Antibody Fv designs against a DUF7683 domain-containing protein from Bacteroidota

Target sequence: METEVQRLISWFDKETDSLISEYNIEVLISLDELKTIFDPYPDDPLMYMVYDISPEIGVSLNKYFPFSFDFEKYSYQLDCFTAGT

Starting Fv, numbered sequentially along each chain: VH: DVQLQESGPSLVKPSQTLSLTCSVTGDSITKRYWSWIRKFPGNRLEYMGYVAPDGKAKYNPSLKSRISITRDTSKNQYYLDLNSVTTEDTATYYCANLYFAYWGQGTLVTVSA VL: DIVLTQSPATLSVTPGNSVSLSCRASQSIRGRLHWYQQKSHESPRLLIKATSLLESGIPSRFSGSGSGTDFTLSINSVETEDFGMYFCQQYLTRRRTFGGGTKLEIK

In silico complex, binder last:
């Protein structure tokens, strides 16, 4: 059965590991487009796991939507959770 | 198919260094985060730390002064060193990717005089 | 640290019946919770990702739900291969923490 999900960028302060904020990107980029950008785990075909966003991945994401990355200060990841909860 | 296998001694004396190896097949060690977890005799699981794709490691603060996690990319292996062990470090040690989708078999390490 | 409290510590069930296992977090973890199964002499096995997302290859009798601080693993019509330990684990913070586990055993 298909599960509705929301995908977002989460970022953390590199010194404290504190979550700073999240940005929902579900309507900005498709799963197929995400698969072309990330190297998904072989057994995670729907990309439900967490994936780190490198500067190179950040450049690729910016082809689909604007986002101001600051990799000196923050670490970024792609996150996924169930929609409507 | 990703597989992880722990190896190392099963018995370590108090005050010595516990050293374990995780051999990874089916995935490149430089592309993922790789972690160590241990399970104590009471079934409690404790996350110990990880090594990142860039080779930097982060540790559970409770172990920070005693733990080192390193890797050898040419062998596709990563390592745990836990210094100054006591009997309280007796546990089954697992290697696993950071998100815990792949686990090794586990290896029991007993710390005993 | 984020503390995860699992209850009950032991749950006895007759095969064919359904059960629910509880995991409560000391603060909101915003759905960042995985469930693991560990059978005797085996490594932990990922069952449920992100509160409710079933891992590939896991039988549909397993399901997860919850939000905020309260999470539930449900097993519909328990089978004999389901007995063992079940752990929850939060991933909101990079310092992962595990619950104390629930032992599912035959009644």
């Amino acid at each position: 059965m298909e599960t509705e999900v929301q995908r977002l960028i989460s970022w953390f302060d590199k010194e404290t590991d504190s979550l700073i904020s999240e940005y929902n990107i579900e309507v900005l980029i498709s799963l197929d487009e995400l698969k072309t950008i990330f190297d998904p785990y072989p057994d995670d075909p729907l990309m439900y796991m967490v994936y780190d966003i490198s500067p190179e991945i950040g450049v690729s994401l910016n082809k689909y939507f604007p986002f101001s990355f600051d990799f000196e200060k923050y670490s970024y990841q792609l996150d996924c959770f169930t929609a409507g909860t | 198919d990703v597989q992880l296998q722990e190896s190392g001694p099963s018995l370590v004396k108090p005050s010595q260094t516990l050293s374990l190896t995780c051999s990874v097949t089916g995935d490149s060690i430089t592309k993922r985060y790789w972690s160590w977890i241990r399970k104590f005799p009471g079934n409690r699981l404790e996350y110990m730390g990880y090594v990142a794709p860039d080779g930097k490691a982060k540790y559970n603060p409770s172990l920070k002064s005693r733990i080192s996690i390193t890797r050898d990319t040419s062998k596709n292996q990563y390592y745990l060193d836990l210094n100054s062990v006591t009997t309280e470090d007796t546990a089954t040690y697992y290697c696993a990717n950071l998100y815990f989708a792949y686990w090794g078999q586990g290896t029991l390490v007993t710390v005993s005089a | 640290d984020i503390v995860l409290t699992q209850s009950p510590a032991t749950l006895s069930v007759t095969p064919g019946n359904s059960v629910s296992l509880s995991c409560r977090a000391s603060q909101s973890i915003r759905g960042r919770l995985h469930w693991y199964q560990q059978k005797s002499h085996e490594s932990p096995r990922l069952l449920i990702k992100a509160t409710s997302l079933l891992e590939s290859g896991i039988p549909s009798r397993f399901s997860g739900s919850g939000s905020g601080t309260d999470f539930t693993l449900s097993i519909n019509s328990v089978e004999t291969e389901d007995f063992g330990m079940y752990f929850c684990q939060q991933y909101l913070t990079r310092r992962r923490t595990f619950g104390g586990g629930t032992k599912l055993e035959i009644k």

Everything said here about structures and binding was predicted by computation, not measured.

The first design made light Leu53→Met and Glu55→Asp. Leu53 had packed against target Val5, Tyr48, Cys80 and Thr82, and Glu55 lay near the like-charged target Asp43. It scored level with the start, which remained the current lead. Met53 kept only Tyr48 and Asp55 made no stable contact, so reduced repulsion may have offset lost packing.

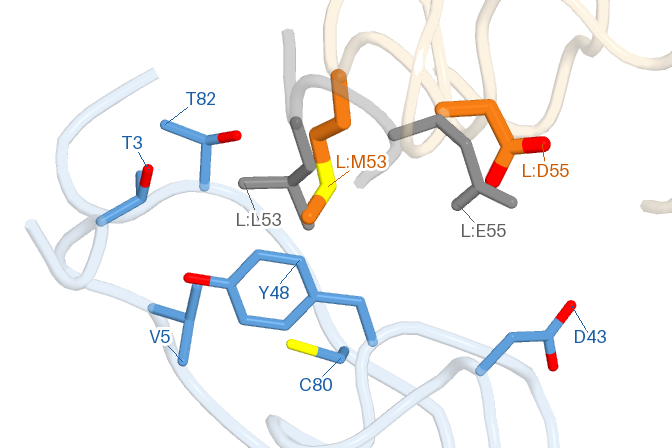
Light Leu53→Met and Glu55→Asp near target Asp43, Tyr48 and Thr82, with old side chains gray, new ones orange and target residues blue. In every panel, a dashed line is a polar contact in that particular model; some don't hold up in repeat predictions, and the text doesn't count them.

Light Leu53→Val, Ser56→Asn and Arg94→His came next. Leu53 held the same patch, Ser56 grazed target Asp43, and Arg94 formed a salt bridge with target Asp52. The design scored below the current lead. It could not be placed reliably, though mostly neutral histidine would be a poor partner for aspartate.

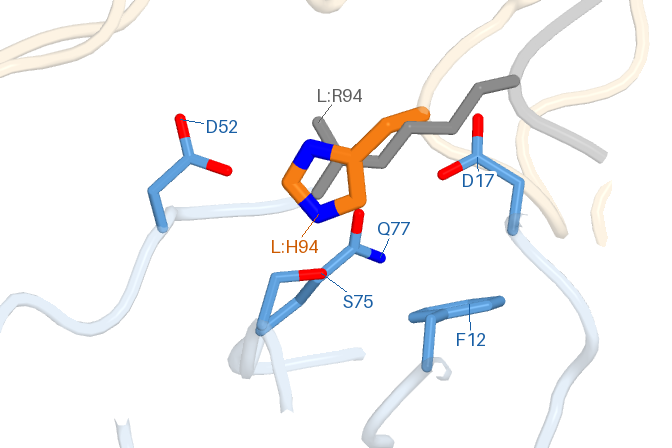
Light Arg94→His near target Phe12, Asp17 and Asp52.

Heavy Arg32→Val and Tyr99→Phe were combined with light Tyr91→Ile. Arg32 had touched target Tyr41 and hydrogen-bonded to the Asp39 backbone, while both tyrosines rested on target Val50. The modelled interaction got much weaker. No dependable pose emerged to show which substitution was responsible.

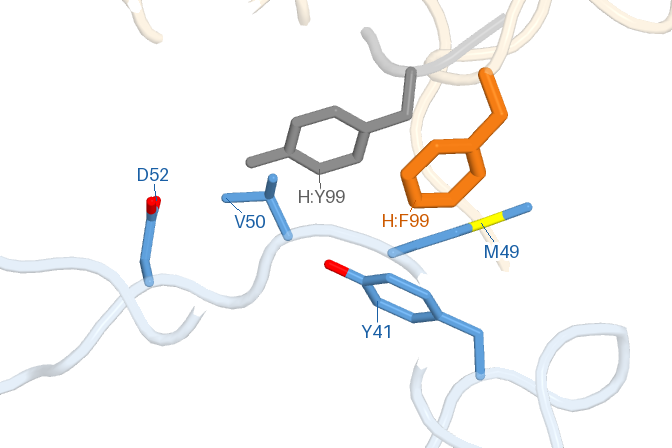
Heavy Tyr99→Phe near target Val50 and Asp52.

Heavy Tyr102→Phe removed a hydroxyl from a residue hydrogen-bonded to target Asp43, and light Arg94→Asn removed the charge paired with target Asp52. This design scored below the current lead. Its pose was uncertain, but losing polar partners for the target's acids was a plausible cause.

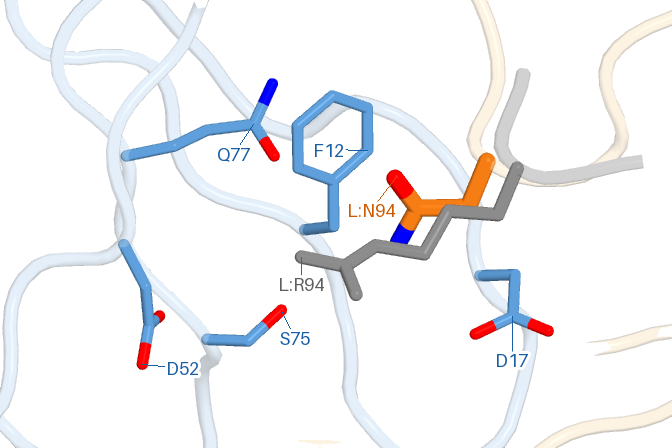
Light Arg94→Asn near target Asp17, Asp52 and Gln77.

Light Lys49→Pro was paired with light Leu53→Phe. Lys49, a framework residue, had bridged to target Asp44 and packed on Tyr48 and Met49, while Leu53 lay between target Val5 and Thr82. The design scored far above the start and became the current lead. Pro49 touched Tyr48, and Phe53 met target Glu4, Val5, Tyr48 and Thr82. Heavy-chain contacts also shifted, so the pair may have reseated the Fv against this largely nonpolar patch.

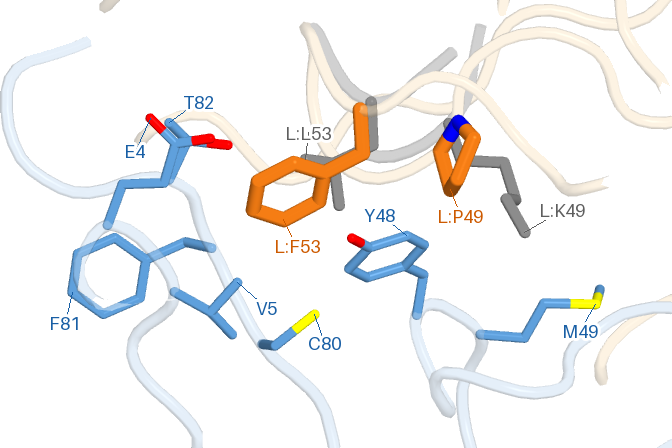
Light Lys49→Pro and Leu53→Phe near target Val5, Tyr48 and Thr82.

The next design carried heavy Lys58→Arg with light Thr51→Arg and Tyr91→Asn. Lys58 had bonded to the backbone of target Lys14 and Glu15, and Thr51 brushed target Thr85. Tyr91 packed on target Val50 and Asp79 and bonded to the Cys80 backbone. The modelled interaction weakened. Arg58 added salt bridges to target Glu15 and Asp17, and Arg51 to Glu22, but Asn91 only skimmed Phe12. Losing the aromatic ring probably outweighed the new charge pairs.

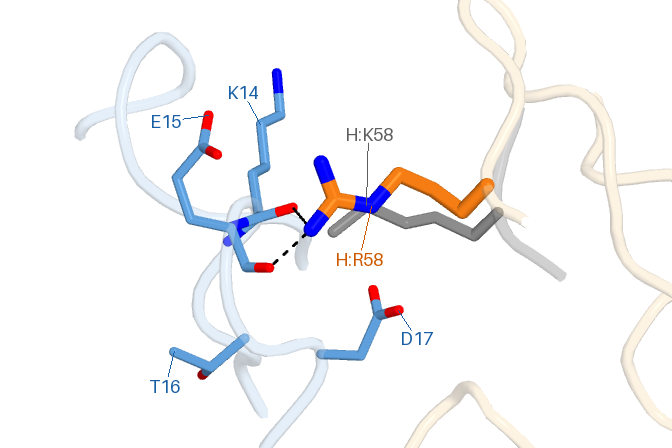
Heavy Lys58→Arg near target Lys14, Glu15 and Asp17.

Light Arg32→Ile and Leu92→Ile followed. Arg32 had paired with target Glu22 and packed on Phe81, whereas Leu92 only brushed target Phe12, Leu19 and Glu22. The result scored far below the current lead. No trustworthy pose was found, leaving the lost positive charge as a likely but unconfirmed reason.

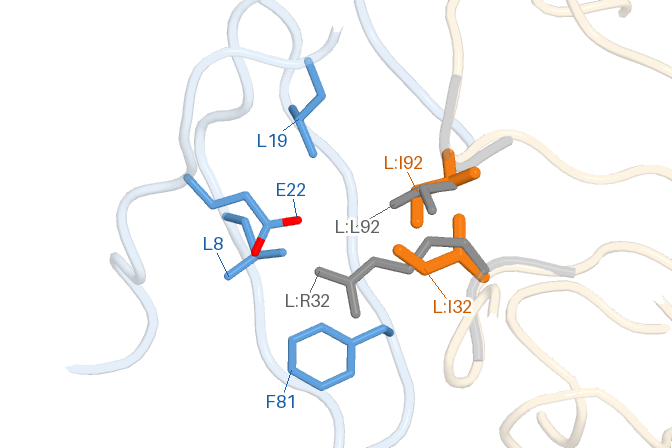
Light Arg32→Ile and Leu92→Ile near target Leu19, Glu22 and Phe81.

Heavy Tyr102→Phe was then tried with light Arg32→Lys and Thr51→Lys. Tyr102 now lay on target Tyr41 and Pro42, Arg32 on Glu22 and Phe81, and Thr51 at the edge of Thr85. The modelled interaction became much weaker. Phe102 kept its packing and Lys51 found no lasting partner. Lys32 bridged to Glu22 and Asp79 but lost Phe81, suggesting that arginine's flat guanidinium group offered more than charge.

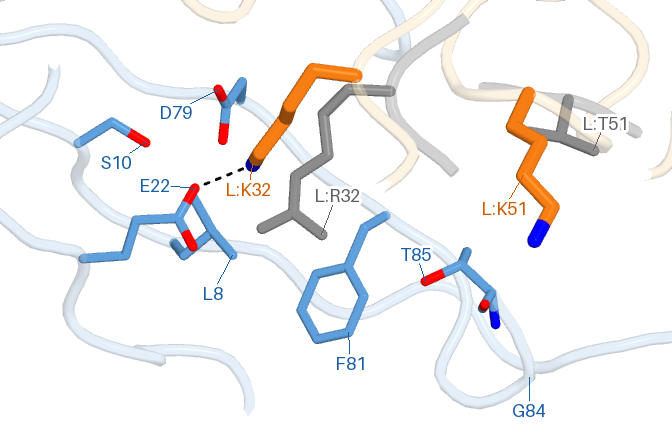
Light Arg32→Lys and Thr51→Lys near target Glu22, Asp79, Phe81 and Thr85.

Heavy Tyr99→Ser went in with light Gly31→Arg and Leu92→Phe. Tyr99 had covered target Val50, Tyr51 and Asp52, hydrogen-bonding to Asp52. Gly31 had no regular contact, and Leu92 only glancing ones. Scoring far above its parent, this became the current lead. Ser99 bonded to the Val50 backbone, Phe92 packed on target Leu19, and Arg31 lay against target Phe81 while bonding to Thr82 and Thr85. A closer heavy-chain fit and broader light-chain coverage could both have contributed.

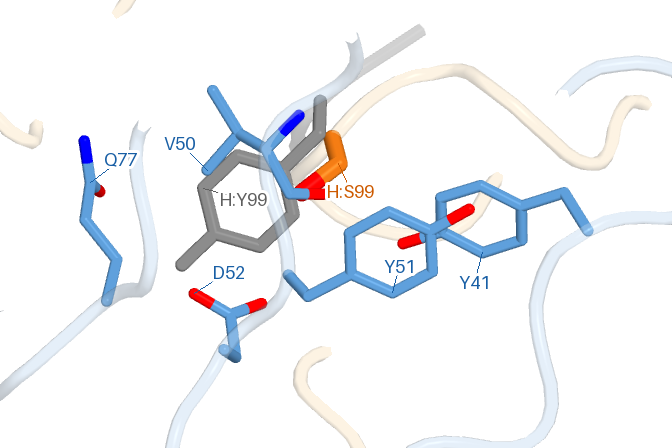
Heavy Tyr99→Ser near target Val50, Tyr51 and Asp52.

Heavy Asn97→Gln and light Phe53→Trp each enlarged a side chain. Asn97 had hydrogen-bonded to target Tyr41, and Phe53 spanned target Val5, Tyr48, Cys80, Phe81 and Thr82. The design scored well below the current lead. Gln97 kept its bond, but Trp53 lost Cys80 and Phe81, and heavy Ser99 lost its backbone bond. The added bulk may have pushed the surfaces apart.

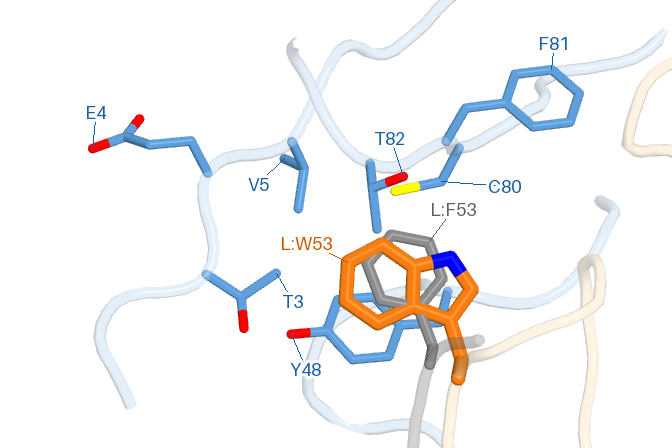
Light Phe53→Trp near target Tyr48, Cys80 and Phe81.

Heavy Leu98→Ala accompanied light Tyr91→Glu. Leu98 had only grazed target Asp52, while Tyr91 packed on target Val50. The modelled interaction weakened sharply. Ala98 still grazed Asp52, and Glu91 made only faint contacts. Trading a ring for a negative charge near target Asp79 was the likelier cost.

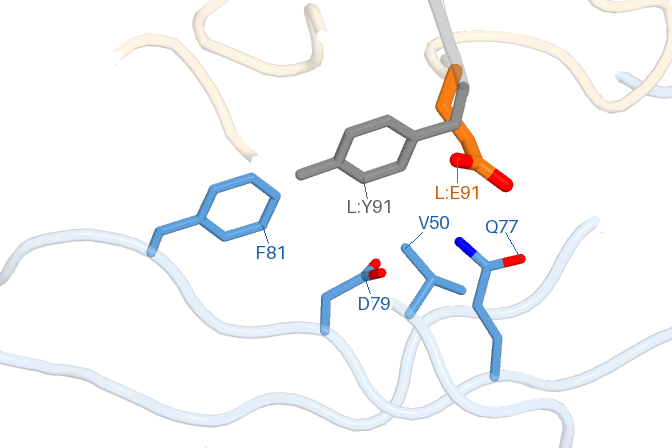
Light Tyr91→Glu near target Val50, Gln77 and Asp79.

Another design combined heavy Tyr102→Val with light Arg32→Trp and Leu54→Val. Tyr102 lay on target Tyr41 and Pro42, and Leu54 skimmed target Tyr48. Arg32 engaged target Ser10, Leu19, Glu22, Asp79 and Phe81. It scored below the current lead. Val102 lost Pro42, and Val54 changed little. Trp32 kept the packing and hydrogen-bonded to Asp79 but could not form salt bridges, suggesting that this position needed charge as well as a flat face.

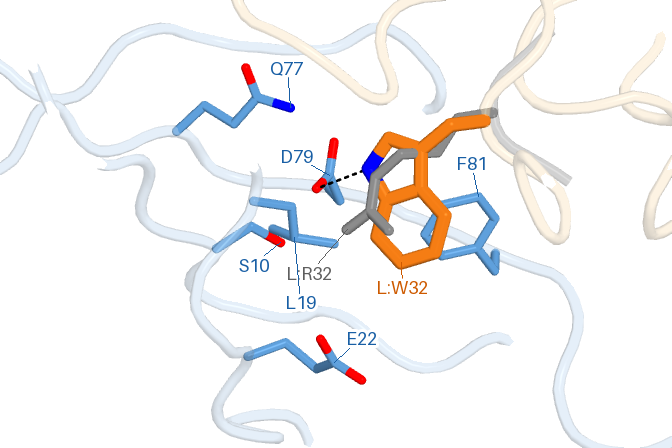
Light Arg32→Trp near target Leu19, Glu22, Asp79 and Phe81.

Light His34→Pro, Glu55→Arg and Arg95→Tyr were made together. His34 had brushed target Val50, Glu55 pressed against the like-charged target Asp44, and Arg95 paired with target Asp17. The modelled interaction got far weaker. Arg55 gained a salt bridge to target Asp43, but Tyr95 scarcely reached Asp17 and Pro34 lost contact. Other contacts fell away too, perhaps because proline distorted the binder's backbone.

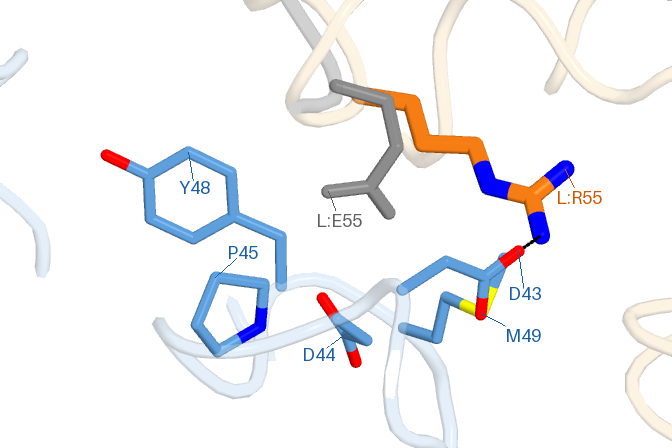
Light Glu55→Arg near target Asp43, Asp44 and Met49.

Light Arg31→Ala and Phe53→Ile altered residues sharing target Phe81 and Thr82, with Arg31 also bonded to Thr85. The design scored about even with the current lead, which was kept. Ala31 retained only a slight touch on Phe81, while Ile53 held all of phenylalanine's partners except target Val5. Arg31's bonds apparently mattered less than they looked, unless isoleucine compensated.

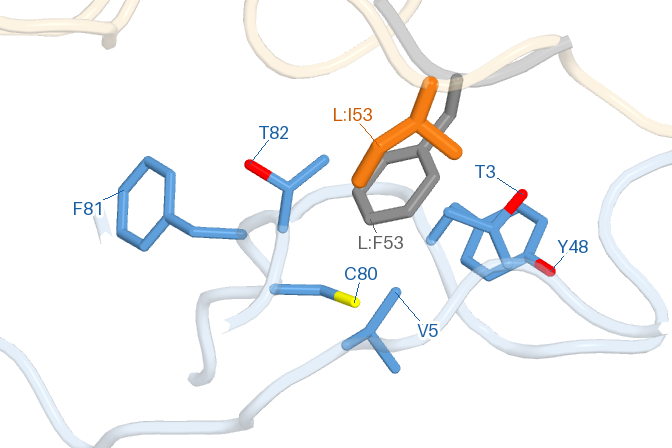
Light Phe53→Ile near target Val5, Tyr48, Phe81 and Thr82.

Light Phe92→His and Arg96→Val replaced a ring packed on target Leu19 and a side chain hydrogen-bonded to target Gln77. The design scored below the current lead. His92 only brushed Leu19 and Phe12, and Val96 had no consistent partner. Histidine was probably too polar for leucine, and valine could not supply the bond.

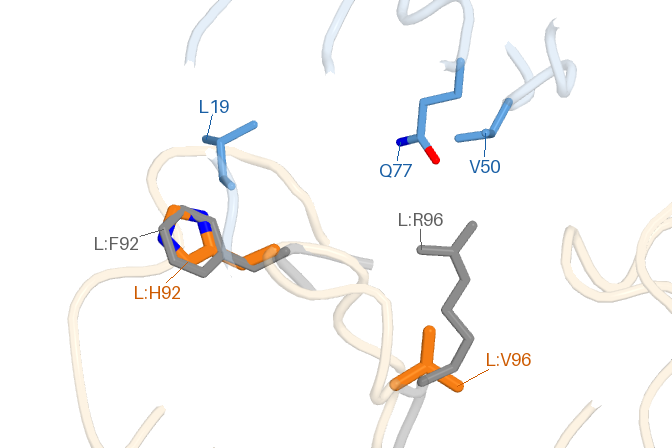
Light Phe92→His and Arg96→Val near target Leu19 and Gln77.

Heavy Pro53→Leu was joined by light Phe53→Ile and Glu55→Met. Pro53 had no stable contact, Phe53 occupied the patch around target Tyr48, and Glu55 faced target Asp44. The modelled interaction got stronger, making this the current lead. Heavy Leu53 reached target Ser54, light Ile53 kept most of the patch, and Met55 packed on target Asp44, Tyr48 and Met49. Since Phe53→Ile had appeared in a neutral design, the gain more likely came from the new Ser54 contact or from replacing repulsion with packing.

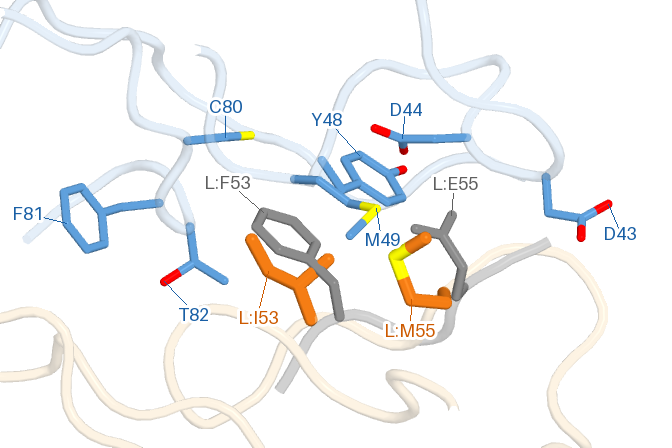
Light Phe53→Ile and Glu55→Met near target Asp44, Tyr48, Met49 and Phe81.

Heavy Ser99→Asn was tested with light Arg31→Ala and Arg95→Pro. Ser99 had bonded to the target Val50 backbone, Arg31 to target Thr82 and Thr85, and Arg95 had bridged to target Asp17. The design scored far below the current lead. Asn99 kept its bond and added one to target Asp52, but Ala31 only grazed Thr85 and Pro95 lost contact. As Ala31 had been tolerated before, the lost salt bridge or a loop strained by proline seemed more suspect.

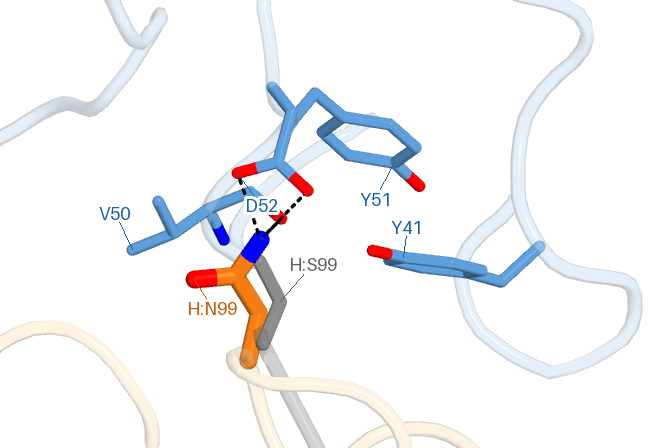
Heavy Ser99→Asn near target Val50 and Asp52.

The best design overall carried heavy Pro53→Leu and Tyr99→Ser with light Gly31→Arg, Lys49→Pro, Leu53→Ile, Glu55→Met and Leu92→Phe. It scored far above the start, with a confidently predicted interface.

Final Fv: VH: DVQLQESGPSLVKPSQTLSLTCSVTGDSITKRYWSWIRKFPGNRLEYMGYVALDGKAKYNPSLKSRISITRDTSKNQYYLDLNSVTTEDTATYYCANLSFAYWGQGTLVTVSA VL: DIVLTQSPATLSVTPGNSVSLSCRASQSIRRRLHWYQQKSHESPRLLIPATSILMSGIPSRFSGSGSGTDFTLSINSVETEDFGMYFCQQYFTRRRTFGGGTKLEIK

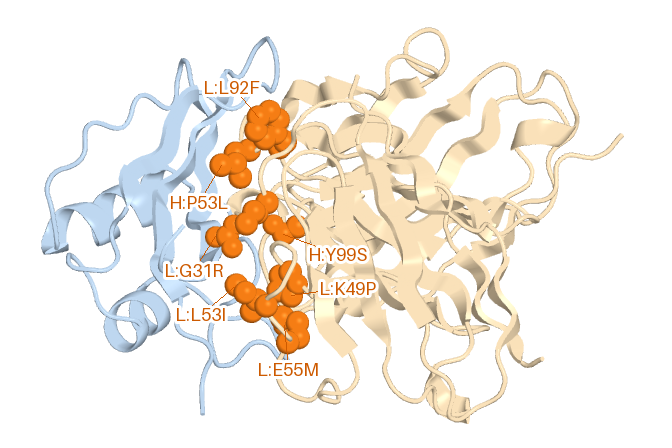
The final complex, with the target pale blue, the binder pale orange and side chains that differ from the start as orange spheres.

Substitutions always came in groups, so individual preferences remained inferences. The predictions favored arginines facing the target's acids: light Arg32 at Glu22 and Asp79, where it also packed on Phe81, light Arg94 at Asp52, and light Arg95 at Asp17. Around target Tyr48, Met49 and Phe81 they favored nonpolar side chains, with proline at light 49, isoleucine or phenylalanine at light 53, and methionine at light 55.

The best models also had light Tyr91 on target Val50, light Phe92 on Leu19, heavy Tyr102 on Tyr41 and Pro42, and a small hydrogen-bonding serine at heavy 99 beside the Val50 backbone. The predictions argued against tryptophan at light 53, proline at light 34 or 95, replacing light Arg32 even with lysine, and giving up light Tyr91, even with new salt bridges elsewhere.